# Mutations in a minibinder against an Asgard Hsp20/alpha crystallin family protein

The target is an Hsp20/alpha crystallin family protein from the Asgard group.

Target sequence: MSKDVKRRKYWINPHVHCGCDCGKDVKEDHDEGCADKEDAYRLIYELPGVKKENISIKVVKNGVRMNAVRDAFVEYVNEYPFLMDADTKGTTASYEEGLLIVNVPIIGDDPFKKIDSIKIN

Starting binder sequence: VSESDRRFLEIMPGNRDLSEAMRKLVKREGKSFARYEGLMQHILQEFGGELRGLDSDADKERARARSLARLDAALAQ

Modelled complex:
């Protein structure tokens, strides 16, 4: 059996928003609330023609790798570095109608914010 | 693990070092993080792309130094 399929890699960029999903309008009624919610990256990838099972998202503390095989000929690829460290375990993703949304929490370094975060099994 | 995954993992420590150095430089110069966040992000993405084509530690360090110099020049304006 010969393998004659050659997939082209198309490097794409996500749309990136910092934390706040308050964008019904450009109104300023979220200035305090948005500031309180700016501790996550939200990456939005448009992946037309891609089935969910063909999408791979891998997150490390300072970046994410996405690849998505559309068909025998096309693969979408992105690597996005973060300026701030991310919470890899808190990262979530959803995919509907060709739109992949990845929410990546940012790790805070304030030790007093972690006083009551001790886990007891 | 694919070869692309291995290459991604190989460049991420350098990216983290550069992002930390850039954030410290902005803070040390008393400049607004928000004002320079877009530039830092752009520099970081270009640096990651450069690292994919580099194998020697000396070349990687030269690329890091160029990236930091680019930010330093912008902060001097």
């Amino acid at each position: 059996m010969s393998k004659d399929v050659k997939r082209r890699k198309y490097w794409i960029n996500p749309h990136v928003h910092c934390g706040c999903d308050c964008g019904k309008d450009v109104k300023e009624d979220h200035d305090e609330g948005c500031a309180d919610k700016e501790d996550a990256y939200r990456l939005i990838y448009e992946l037309p023609g891609v089935k969910k099972e063909n999408i791979s998202i891998k997150v490390v503390k300072n970046g994410v790798r996405m690849n998505a095989v559309r068909d025998a000929f096309v693969e979408y690829v992105n690597e996005y570095p973060f300026l701030m460290d991310a919470d890899t375990k808190g990262t979530t993703a959803s995919y509907e109608e060709g739109l992949l949304i990845v929410n990546v929490p940012i790790i805070g370094d304030d030790p007093f914010k972690k006083i009551d975060s001790i886990k007891i099994n | 693990v694919s070869e692309s995954d291995r290459r991604f993992l190989e460049i991420m420590p350098g990216n983290r070092d550069l992002s930390e150095a850039m954030r410290k430089l902005v803070k040390r110069e008393g400049k607004s993080f928000a004002r320079y966040e877009g530039l830092m992000q752009h520099i970081l993405q270009e640096f990651g792309g450069e690292l994919r084509g580099l194998d020697s530690d000396a070349d990687k360090e030269r690329a890091r130094a160029r990236s930091l110099a680019r930010l330093d020049a912008a902060l001097a304006q």

Every structure and outcome here reflects a computed prediction of the interface rather than a laboratory measurement.

## L44F and Q45Y

With L44F and Q45Y in its second helix, the binder is predicted to bind far more weakly than the starting design. Originally, L44 rests against the target's P81 and L83, and Q45 against its Y80 and P81. The variant cannot be placed reliably, so its contacts are unknown. The aromatic rings may be too bulky here, and the starting sequence remains the working design.

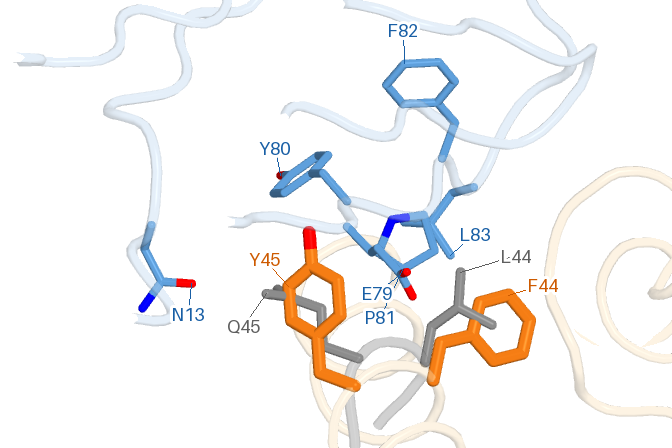
L44F and Q45Y are overlaid on the earlier pose near target Y80, P81 and L83, with old side chains gray, new ones orange and target residues blue. In every panel, a dashed line is a polar contact in that particular model; the description keeps to bonds found in a majority of the models.

## S4E and D17E

The first-helix pair S4E and D17E leaves predicted binding about the same. Where serine only grazes the target, E4 forms a salt bridge with target K9 and lies against R65. Position 17 makes no lasting contact with either acid in place. Neither mutation is kept.

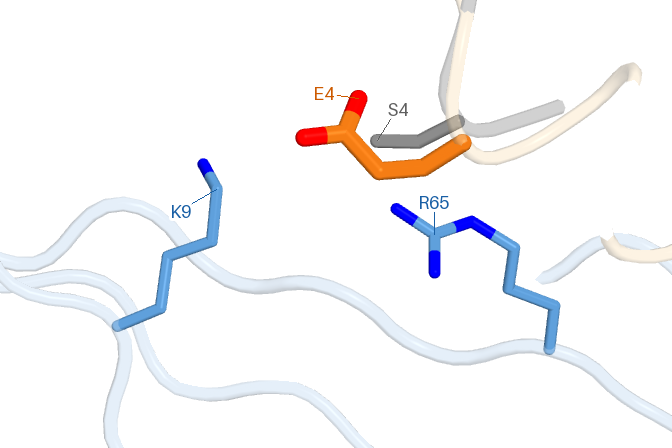
S4E is shown beside target K9 and R65.

## Q45V and G48Y

A variant carrying Q45V and G48Y in the second helix outperforms the working design in silico. Valine preserves glutamine's contacts with target Y80 and P81. Y48, replacing a glycine with no stable contact, lies against target E79 and P81 and hydrogen-bonds to E79. The binder's S19 and Q41 also gain hydrogen bonds to the backbone of target L83.

Tyrosine plausibly suits this site because its ring can cover proline while its hydroxyl can pair with a carboxylate, although its effect cannot be separated from valine's. Both mutations enter the working design.

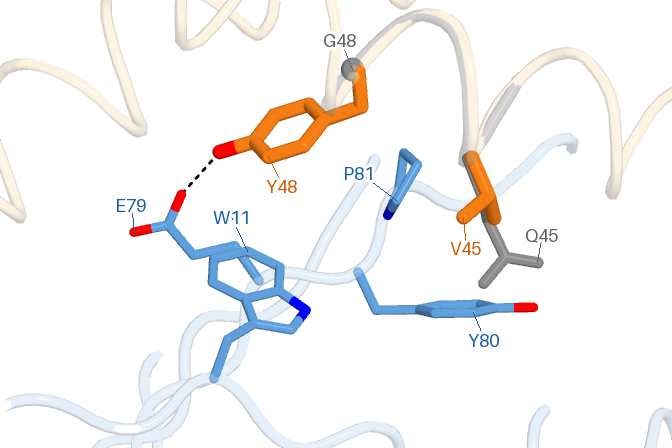
Q45V and G48Y appear with target E79, Y80 and P81, with the old binder overlaid on the new pose.

## F8L and R23K

Combining F8L and R23K in the first helix weakens predicted binding. F8 spans the target's V60, G63, V64, R65 and E79, whereas leucine meets K58, V60 and R65. K23 stays against target L83, as arginine does, and hydrogen-bonds to its backbone. The binder shifts, and its D5 loses the salt bridge to target R65. The broad phenyl ring may help seat the helix on the target's strands. The variant is dropped.

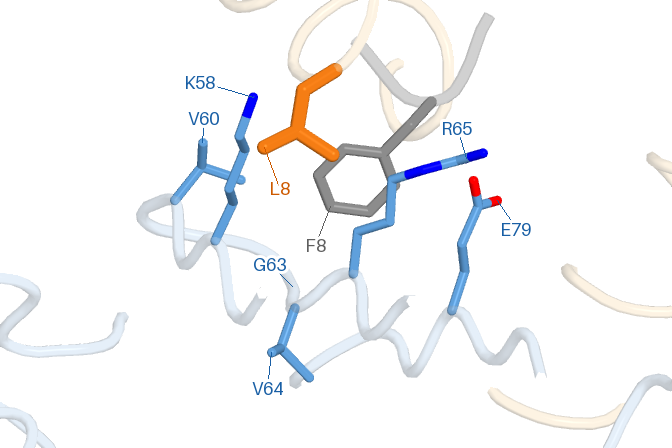
F8L is shown among target K58, V60, V64, R65 and E79.

## S4E and K27V

Pairing S4E with K27V, both in the first helix, makes no appreciable difference in silico. E4 replaces serine's hydrogen bond to target K9 with salt bridges to K9 and R65. Unlike lysine, V27 reaches the target's F112 and I115. These added contacts do not explain the unchanged outcome, and the working design stands.

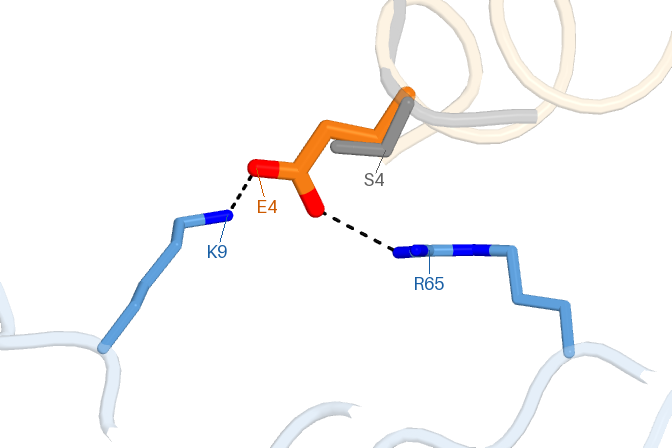
Target K9 and R65 are drawn around S4E.

## S4E and N15V

The variant with S4E and N15V, again in the first helix, is predicted to bind more tightly. Serine's hydrogen bond gives way to glutamate's packing and salt bridges with target K9 and R65, despite the like charge of target E75 nearby. Position 15 only brushes target N62 and P81, before and after.

An acid suits this basic patch, but S4E brings no gain alongside D17E or K27V, so the improvement can be assigned only to the pair. Both mutations are carried forward.

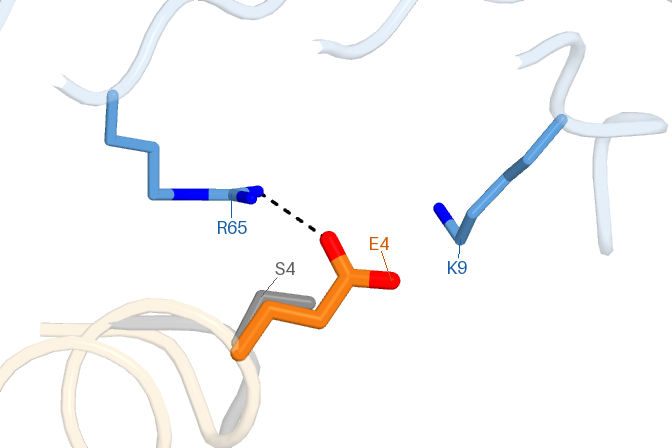
The S4E side chains are seen with target K9 and R65.

## E37A and L75A

Predicted binding holds steady with E37A in the second helix and L75A in the third. E37 skims the target's C18, L83 and M84, alanine skims only L83, and position 75 has no persistent partner on the target. Both original side chains seem dispensable for the interface, but the alanines are not adopted.

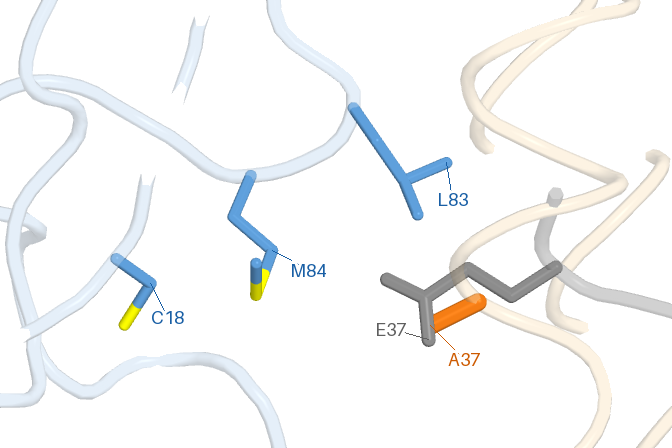
E37A is shown near target C18, L83 and M84.

## E29H and L44I

Together, E29H and L44I perform on a par with the working design in silico. Position 29, in the first helix, stays out of the interface. L44 contacts target P81, F82 and L83, while isoleucine retains only P81. An aliphatic side chain of the same size thus appears tolerable despite its different branching. Neither mutation is retained.

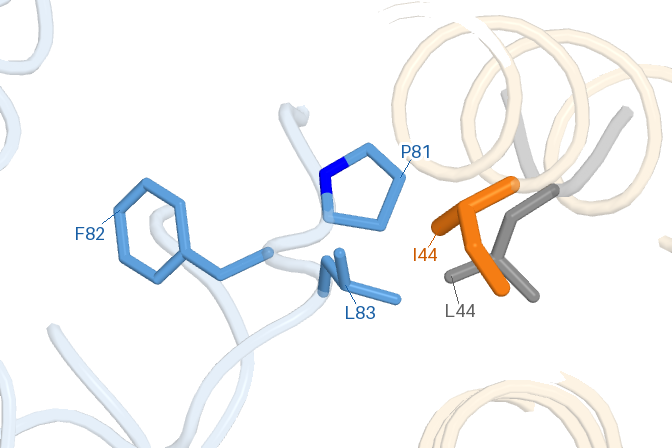
L44I faces target P81, F82 and L83.

## R16E and L71F

R16E in the first helix and L71F in the third have little net effect on predicted binding. R16 forms a salt bridge with target D85 but sits near the positive K61, and glutamate pairs with K61 instead. Because the target offers both charges here, the reversal may simply trade partners. Neither residue at position 71 engages the target, and the working design is unchanged.

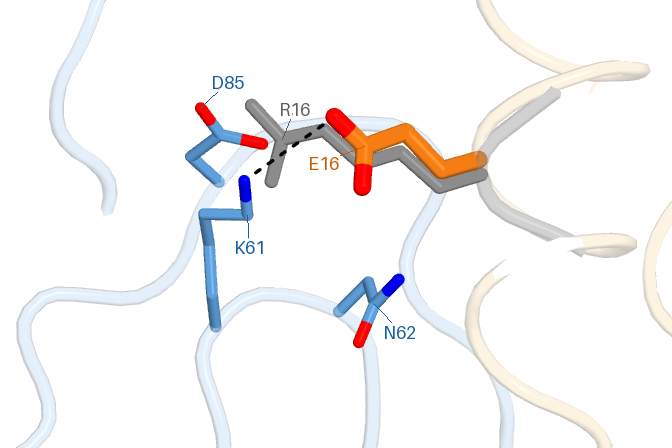
R16E is drawn with target K61, N62 and D85.

## R16K and L44W

The combination of R16K and L44W underperforms severely in silico and is discarded. No dependable binding arrangement emerges to show what replaces R16's salt bridge to target D85 or L44's contacts with target P81, F82 and L83. Lysine conserves the charge at a position that tolerates even reversal, so the bulky tryptophan is the likelier cause, though it is not tested alone.

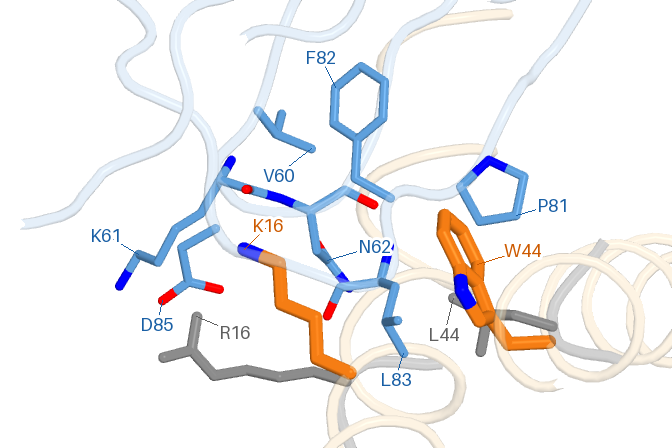
R16K and L44W are overlaid on the earlier pose near target K61, P81, F82, L83 and D85.

## F8Y and L9M

With the first-helix neighbours F8Y and L9M, the binder is predicted to bind more weakly. Tyrosine keeps phenylalanine's contacts with target R65 and E79 but loses V60, G63 and V64. M9 gives up leucine's faint contact with target V60. The added hydroxyl may fit poorly on this partly nonpolar surface, although methionine could also contribute. The working design keeps F8 and L9.

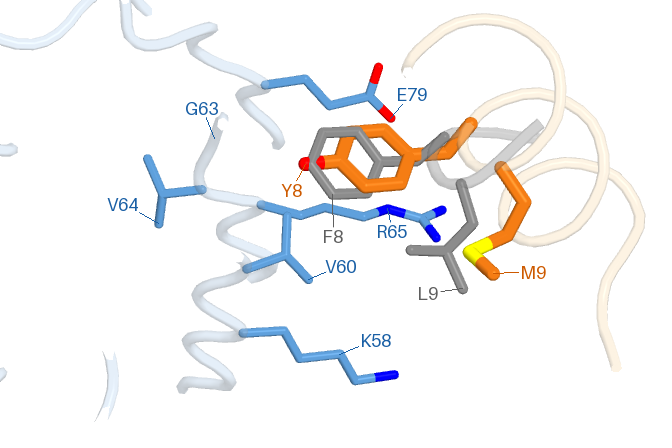
F8Y and L9M appear beside target V60, G63, V64, R65 and E79.

## S19V and L44F

Predicted binding falls sharply with S19V and L44F, and neither is kept. V19, in the first helix, touches target L83 as serine does, and F44 retains leucine's partners, target P81, F82 and L83. The contacts therefore do not explain the loss. However, every variant so far with an aromatic residue at position 44 fares much worse, which suggests a constraint on size or shape.

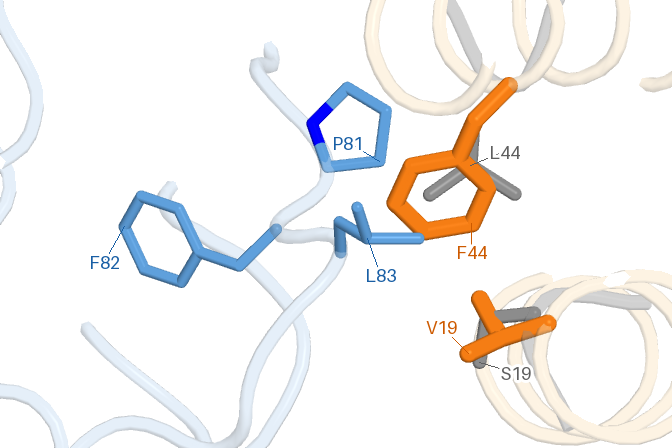
S19V and L44F are shown against target P81, F82 and L83.

## D5E and R16E

A variant bearing D5E and R16E in the first helix roughly matches the working design in silico. D5 forms salt bridges with target K58 and R65, which the longer glutamate only grazes. E16 again exchanges target D85 for K61. The D5 salt bridges thus appear dispensable in this combination, perhaps because negative charge remains near the basic patch. The pair is not taken forward.

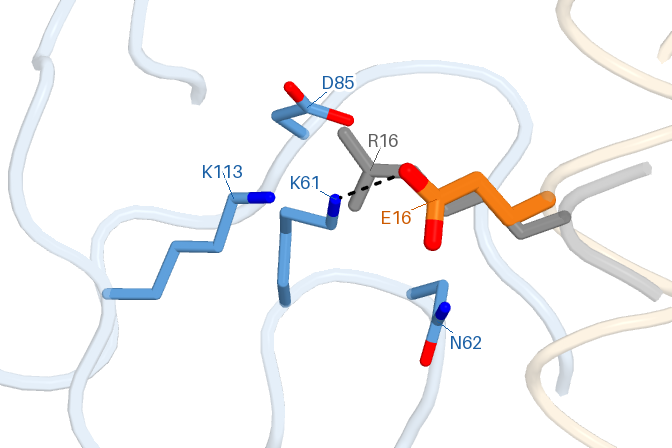
R16E is seen among target K61, N62, D85 and K113.

## D5Y and F8Y

Introducing both D5Y and F8Y gives a binder predicted to bind much more weakly. Y5 loses aspartate's salt bridges and finds no stable partner. Y8 keeps only target V60 from phenylalanine's contacts and hydrogen-bonds to target N62, while the binder's E4 loses its bridge to target K9. Removing the charge and altering the ring together may unseat this end of the helix. The variant is set aside.

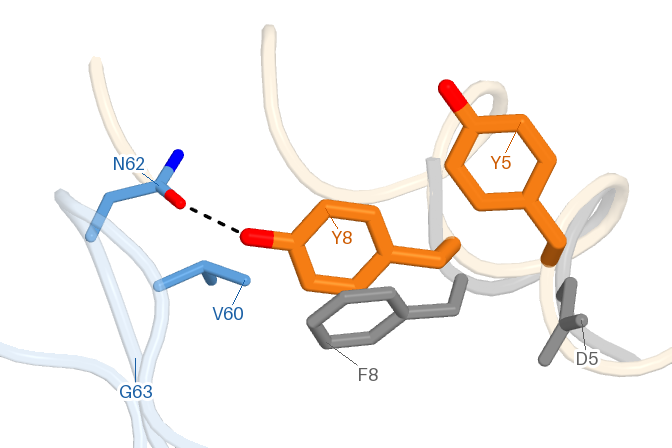
D5Y and F8Y are shown with target V60, N62 and G63, with the old binder overlaid on the new pose.

## S2F and E4L

Near the binder's N-terminus, S2F and E4L together underperform in silico. S2, in a loop, lightly touches target R65, and E4 pairs with target K9 and R65. Neither replacement holds a contact. Hydrophobic side chains probably offer little to this charged patch, and both mutations are left behind.

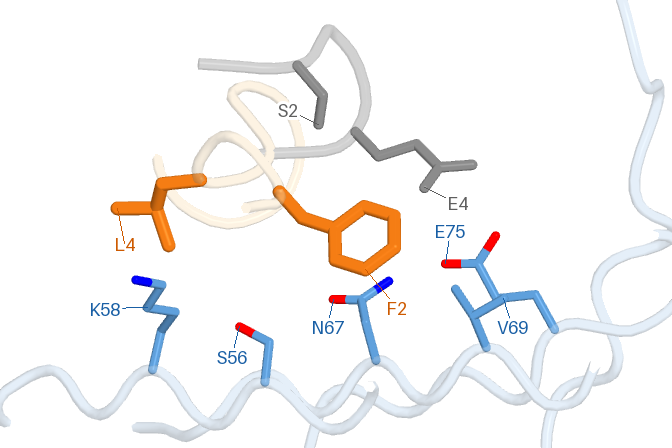
S2F and E4L appear with target S56, K58, N67, V69 and E75, with the old binder superimposed on the new pose.

## D5Q and L44V

D5Q with L44V is predicted to bind far more weakly than the working design. Neutral glutamine only brushes target K58 and R65, where aspartate forms salt bridges. The shorter V44 keeps target P81 and L83 but loses F82. Lost charge, reduced packing or both could be responsible, and the variant is not adopted.

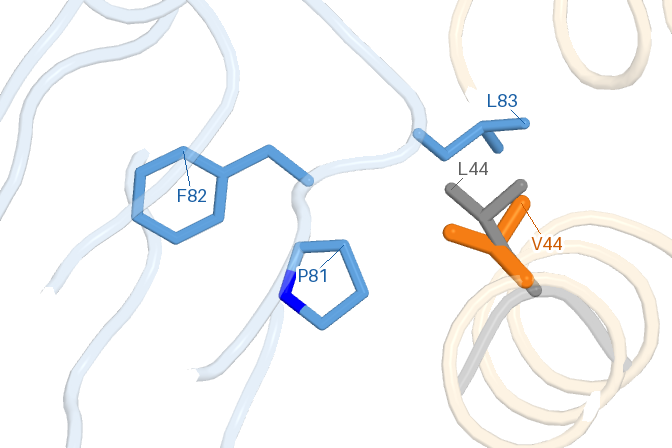
L44V is drawn near target P81, F82 and L83, with the old binder placed on the new pose.

## The design with S4E, N15V, Q45V and G48Y

The best design overall carries S4E, N15V, Q45V and G48Y, and is predicted to bind far more tightly than the starting design, with a confidently modelled interface.

Final binder sequence: VSEEDRRFLEIMPGVRDLSEAMRKLVKREGKSFARYEGLMQHILVEFYGELRGLDSDADKERARARSLARLDAALAQ

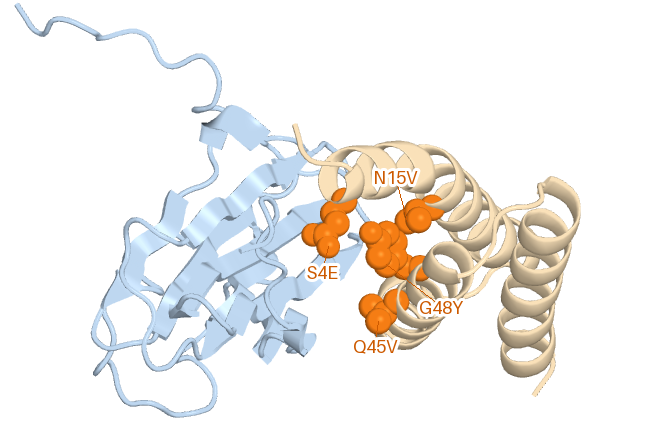
The final complex shows the target in pale blue and the binder in pale orange, with the S4E, N15V, Q45V and G48Y side chains as orange spheres.

On the binder's first helix, the predictions favor acids at positions 4 and 5, facing target K9, K58 and R65, and phenylalanine at position 8, across the strands around target V60. Valine at position 15 is favored in combination with E4, while position 16 accepts either charge.

On the second helix, they favor leucine or isoleucine at position 44, with V45 and Y48 together covering target E79 to P81. Around these, the binder's S19, R23, F33 and M40 gather on target L83, its Q41 hydrogen-bonds to the target's backbone, and its R52 pairs with target E79, although their individual contributions are untested.

Judging from paired mutations, the changes to avoid are aromatic residues or valine at position 44, leucine or tyrosine at position 8, and uncharged replacements for the acids, such as leucine at position 4 and tyrosine or glutamine at position 5.